Side-chain changes in a minibinder against a Marinococcus FeS cluster biogenesis domain-containing protein

The target is an FeS cluster biogenesis domain-containing protein from Marinococcus, possibly a single domain of it.

Target sequence: MQIHVTDRAAEAIRGLGDNQTMTIAYEFTGGCQGLQEFQLHASPGTTPEVRAADEDTLHLIEPAPVLDYHPTLKWLLKNKNQTIANNIHLYEHTEA

Starting minibinder sequence: SPLLSYEQIADIAIDIILAKKIKRKKVRNLLYLMRKSGDVILGLEFTYDRVLEKFPDPKEGVKRFDKVVEIVNEIKAEEQQQ

Every structure and every effect on binding described here is predicted by computation, and none is measured.

The first variant, D66E/Q80A, makes predicted binding much stronger. Both changes lie in the binder's fourth helix. D66 forms a hydrogen bond with target T72, whereas the longer E66 only grazes that residue, and binder V69 also loses its contact with T72. Position 80 has no lasting contact with the target as either glutamine or alanine. These contacts do not explain the gain. Glutamate and alanine both suit a helix well, which may help, but neither change can be credited alone. Both are carried forward in the best design so far.

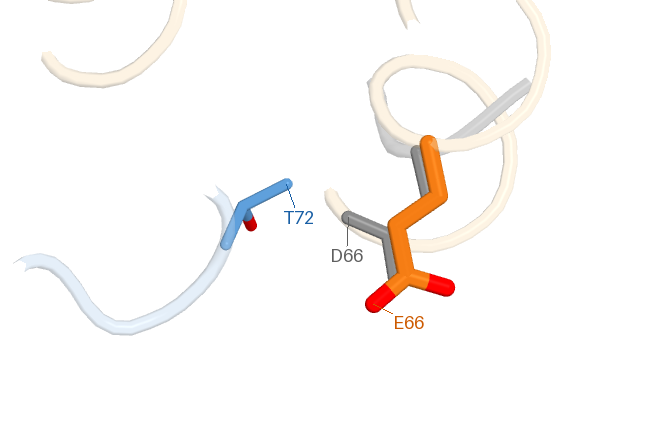
D66E is shown beside target T72, with the old side chain in gray, the new one in orange and the target's residues in blue. Each close-up shows one of several predicted models, with close polar atoms joined by dashes; only those that persist from model to model count as bonds in the text.

With D39P/Y48D, computed binding goes down sharply, and the binder cannot be placed on the target with confidence. D39, in a binder loop, forms hydrogen bonds with target T83, including its backbone. Y48, in the third helix, rests against target H70 and P71. Proline has no polar side chain to keep those bonds, and aspartate puts a small charged group in place of a broad ring, so either change could be responsible. Neither is kept.

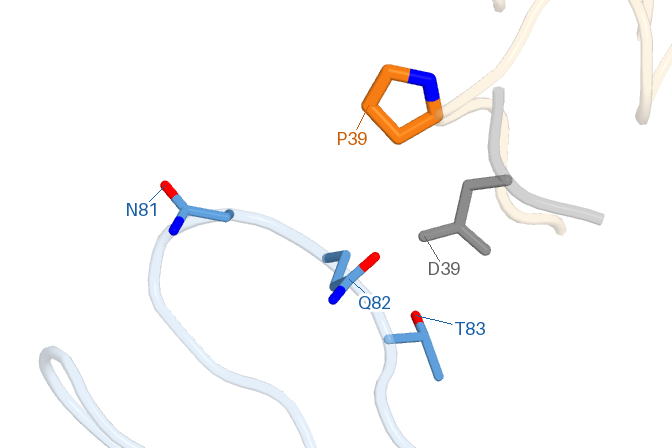
D39P is shown near target N81, Q82 and T83, with the variant superimposed on the earlier design's pose.

D39H/E45D also gives much weaker predicted binding, with no reliable bound arrangement. E45, in the binder's third helix, makes salt bridges with target R8 and K78 and lies against H70, although the target's negatively charged D68 is close by. Aspartate keeps the charge but is one carbon shorter and may fall short of the positive partners. Histidine at 39 meanwhile removes the carboxylate that bonds to target T83. This variant cannot separate the two effects, and it is set aside.

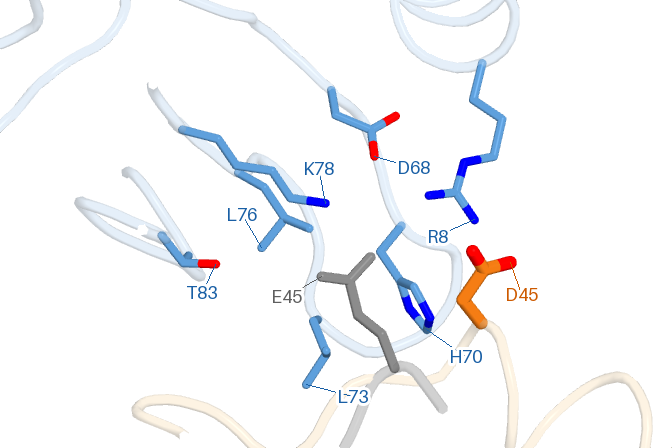
E45D is shown among target R8, D68, H70, L73, L76, K78 and T83, with the variant superimposed on the earlier design's pose.

Computed binding goes down with I75L, in the binder's fourth helix. Neither isoleucine nor leucine makes a persistent contact with the target here, so the interface offers no explanation. The two side chains are the same size but branch differently, which might matter to packing within the binder. I75 stays.

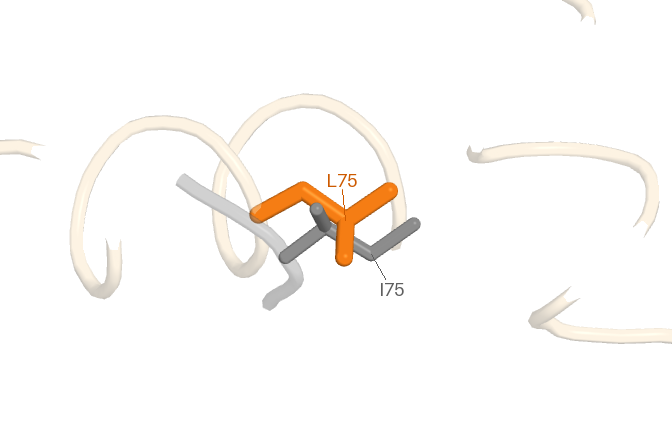
I75L is shown, with no target residue near enough to be drawn.

L42Y makes predicted binding much weaker. L42, in the binder's third helix, only brushes target T83, and the tyrosine finds no steady partner on the target. Elsewhere, binder E66 and V69 settle against target T72, but E45 loses its salt bridge with target R8. The larger ring may shift the way the helix sits, with the added packing failing to make up for the lost charge pair. The leucine is retained.

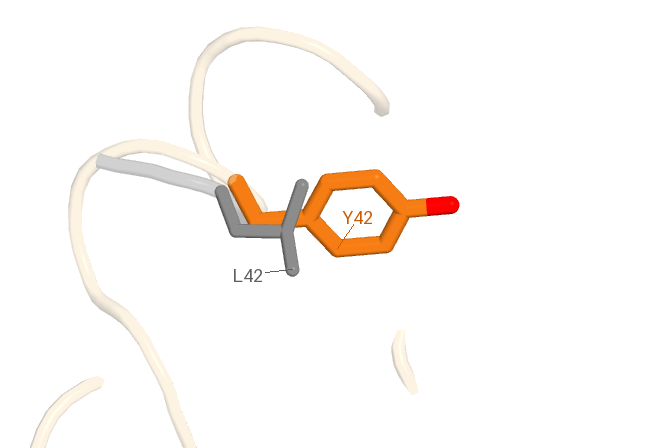
L42Y is shown, with no target residue within drawing distance.

For L44S/F65L, computed binding falls steeply and the modelled placement of the binder becomes uncertain. In the best design so far, L44 in the third helix lies against target L73, and F65 in the fourth helix against target T72. Serine is small and polar, a poor partner for a leucine, and leucine at 65 offers less surface than the phenylalanine ring. Thinner nonpolar cover over this target loop is a plausible cause, though the share of each change is unknown. Both are discarded.

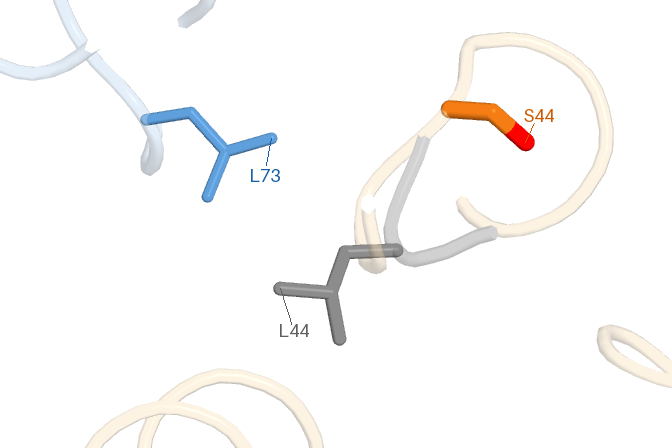
L44S is shown beside target L73, with the variant superimposed on the earlier design's pose.

Predicted binding is much weaker with E45D/E66Q, which yields no trustworthy model of the complex. The binder side chain that pairs with target R8 and K78 is again shortened, while E66, which only skims target T72, loses its charge but keeps its length. Both variants containing E45D have now lost a reliable placement, which casts suspicion on that change without isolating it. The design remains as it was.

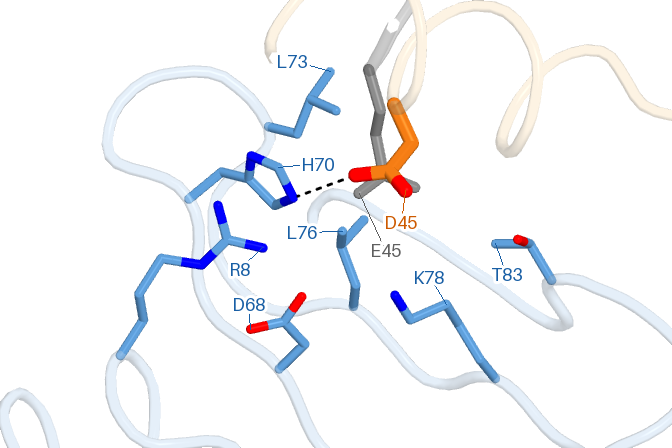
E45D is shown with target R8, D68, H70, L73, L76, K78 and T83.

E66L, on its own, sends computed binding far down and leaves the binder without a dependable position on the target. The glutamate's marginal contact with target T72 does not account for so large an effect. A nonpolar side chain may be unsuitable at this edge of the interface, or the charge may help to organize the binder itself. E66 is kept.

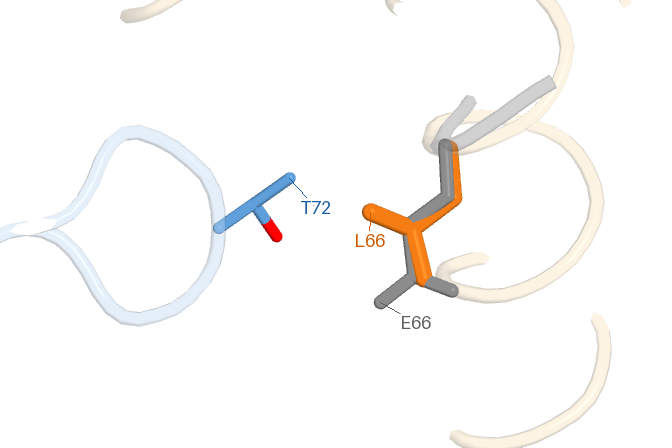
E66L is shown next to target T72.

With T47I, predicted binding is stronger. Position 47 lies in the binder's third helix, close in sequence to the contacting residues L44 and Y48, but neither threonine nor isoleucine touches the target consistently. Any benefit is therefore probably indirect. Isoleucine replaces a hydroxyl with more hydrocarbon and may steady the helix that presents those residues. T47I joins D66E/Q80A in the best design so far.

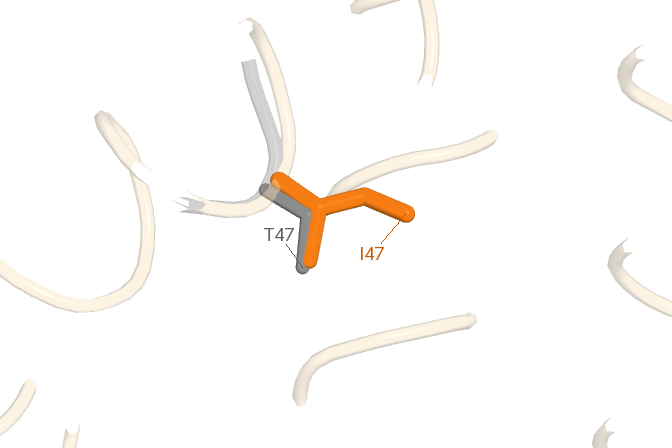
T47I is shown, with no target residue close enough to appear.

Computed binding goes up with S37R, in the binder's second helix and shortly before the loop that carries D39. Neither the serine nor the arginine holds a contact with the target, so no new salt bridge across the interface explains the result. Arginine favors a helix more than serine does and adds a positive charge, and either property might contribute. S37R is carried forward with the earlier changes.

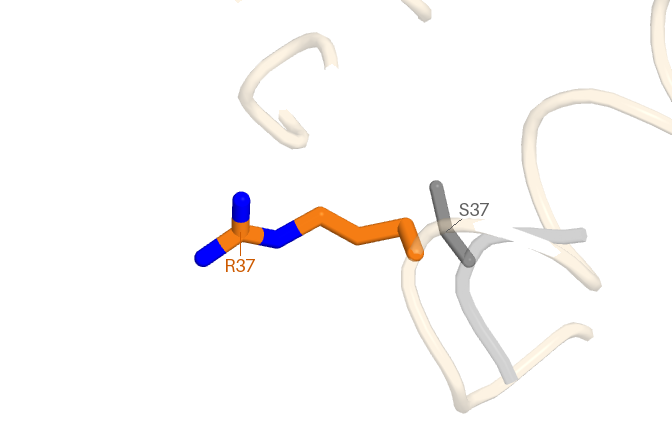
S37R is shown, with no target residue in range to be drawn.

V69S leaves predicted binding much weaker. V69, in the binder's fourth helix, packs against target L73, while the serine makes only glancing contact with it. Binder I41 gains a contact with target A85, but this evidently does not compensate. The result suggests that L73 needs a nonpolar partner at this position, which a small hydroxyl-bearing side chain cannot supply. The valine remains.

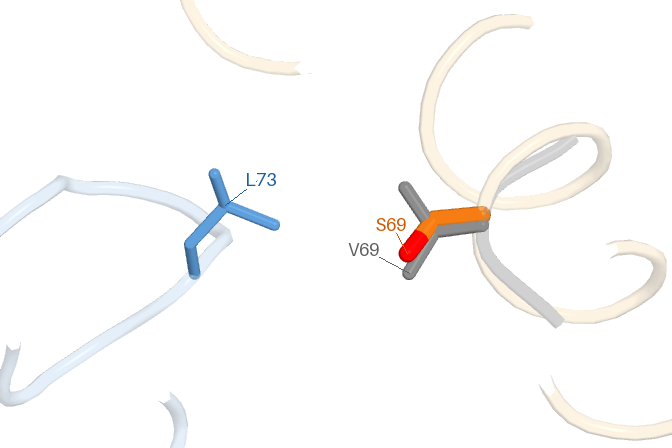
V69S is shown beside target L73.

Computed binding goes down with Y48F/E66R. In the best design so far, binder Y48 lies against target T72 as well as H70 and P71. Phenylalanine, lacking the hydroxyl, keeps H70 and P71 but loses T72. Arginine at 66 reverses the charge and, like glutamate, only grazes T72. The loss could come from the trimmed ring, the reversed charge or both, and neither change is adopted.

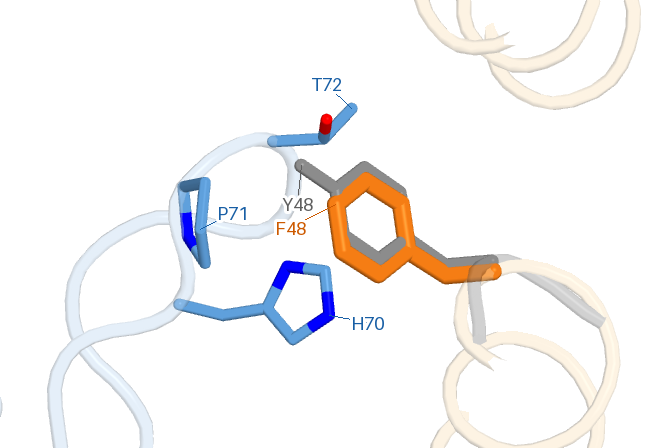
Y48F is shown with target H70, P71 and T72.

Y48W likewise gives weaker predicted binding. Tryptophan keeps the binder's packing against target H70 and P71, and it meets T72 through a hydrogen bond in place of the tyrosine's packing. A new hydrogen bond is thus no guarantee of a gain. Tyrosine's shape may simply fit this stretch of the target better than the bulkier double ring, and Y48 is retained.

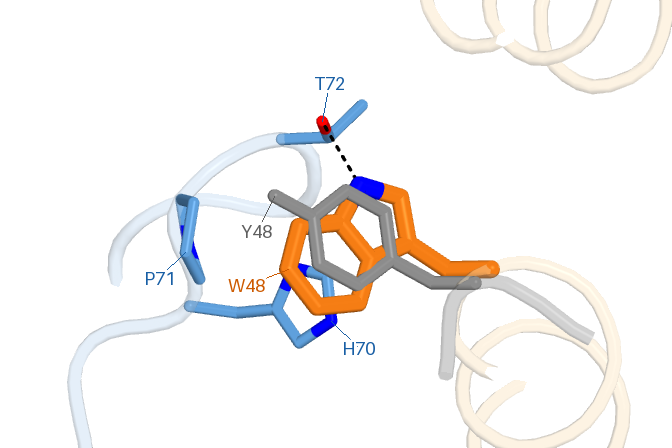
Y48W is shown against target H70, P71 and T72.

When E45D is made alone, computed binding drops sharply and no convincing bound arrangement is found. This change is therefore enough to produce a loss like those of the two paired variants that contain it, although their other changes need not be harmless. Since the charge is unchanged, length is the likely issue. Binder E45 reaches target R8 and K78 and rests against H70, whereas aspartate may miss those partners while still lying near the repelling D68. The glutamate stays.

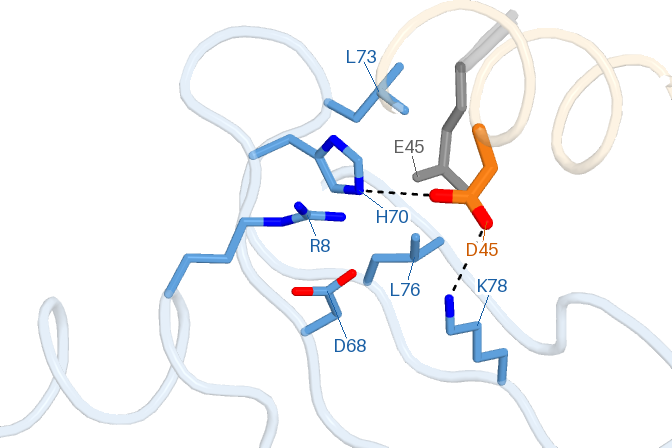
E45D is shown amid target R8, D68, H70, L73, L76 and K78.

I41T leaves predicted binding about the same. I41, in the binder's third helix, packs against target T83 and N86. Threonine, which branches at the same carbon, keeps that packing and adds a hydrogen bond to N86. Both target residues are polar, so the new bond may offset the loss of nonpolar surface. With no clear gain, the best design so far keeps I41.

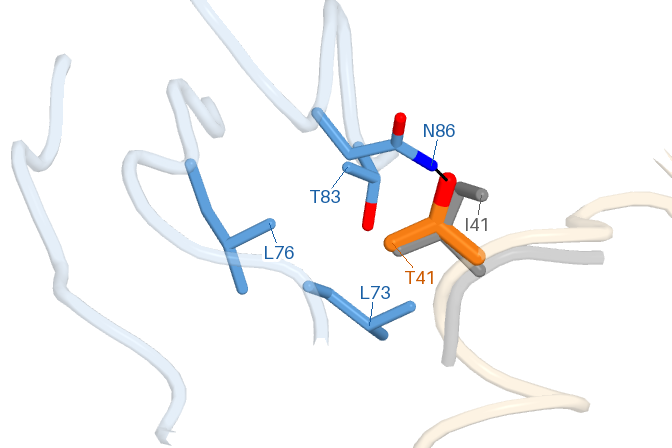
I41T is shown with target L73, L76, T83 and N86.

With L44A, computed binding goes down. Alanine still touches target L73, as the binder's leucine does, but binder V69 loses its own contact with L73. The larger leucine probably helps to hold a nonpolar cluster together around that target residue. This reading also fits the earlier loss with serine at 44, although that variant carried a second change. L44 is kept.

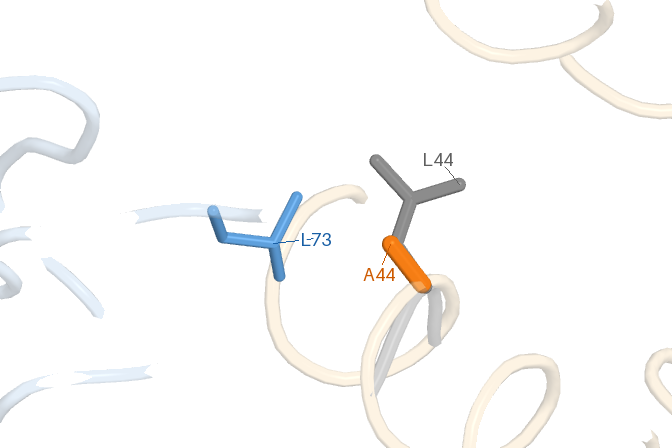
L44A is shown next to target L73.

D39H, made alone, gives much weaker predicted binding. Binder D39 packs against target T83 and hydrogen-bonds to both its backbone and its side chain. Histidine keeps the packing and the backbone bond and also touches target Q82, but the side-chain bond is lost, as is the contact between binder E45 and target H70. A compact carboxylate appears to satisfy T83 in a way the larger ring cannot. The change is not kept.

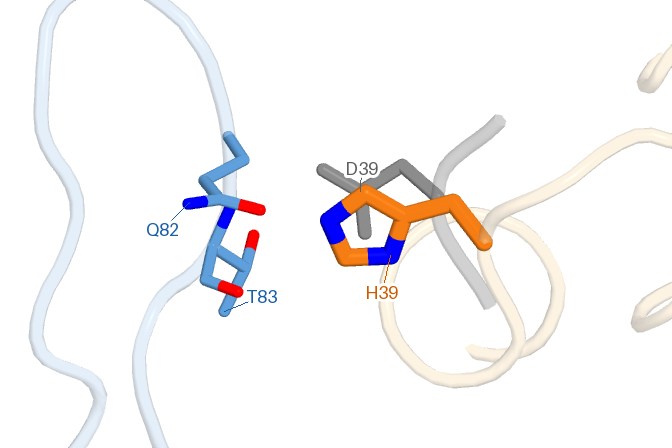
D39H is shown beside target Q82 and T83.

The best design overall is S37R/T47I/D66E/Q80A. Its predicted binding is much stronger than that of the starting design, and its interface is modelled with confidence.

Final sequence: SPLLSYEQIADIAIDIILAKKIKRKKVRNLLYLMRKRGDVILGLEFIYDRVLEKFPDPKEGVKRFEKVVEIVNEIKAEEAQQ

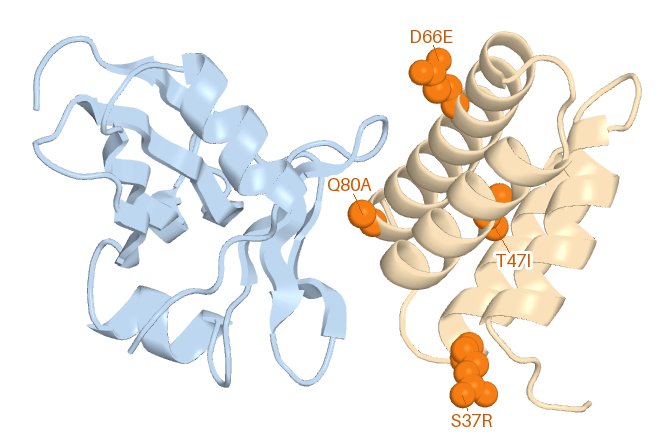
The whole final complex is shown with the target in pale blue, the binder in pale orange and the side chains that differ from the start as orange spheres.

Against this target, the predictions favor a binder that keeps two acidic anchors: aspartate at 39 for hydrogen bonds with target T83, and glutamate at 45, long enough to pair with target R8 and K78. They favor nonpolar side chains around target L73, with leucine at 44 and valine at 69, and tyrosine at 48 across target H70, P71 and T72. Binder F65 also covers T72, though it is never changed alone. Position 41, facing target T83 and N86, accepts isoleucine or threonine about equally. At the margin and away from the contacts, the predictions favor R37, I47 and the combination of E66 with A80, probably through indirect effects.

The predictions disfavor shortening E45, putting histidine at 39, reducing L44 or V69 to small side chains, and enlarging Y48 to tryptophan. They also disfavor tyrosine at 42 and leucine at 66 or 75, so a position with little or no target contact is not necessarily free to vary.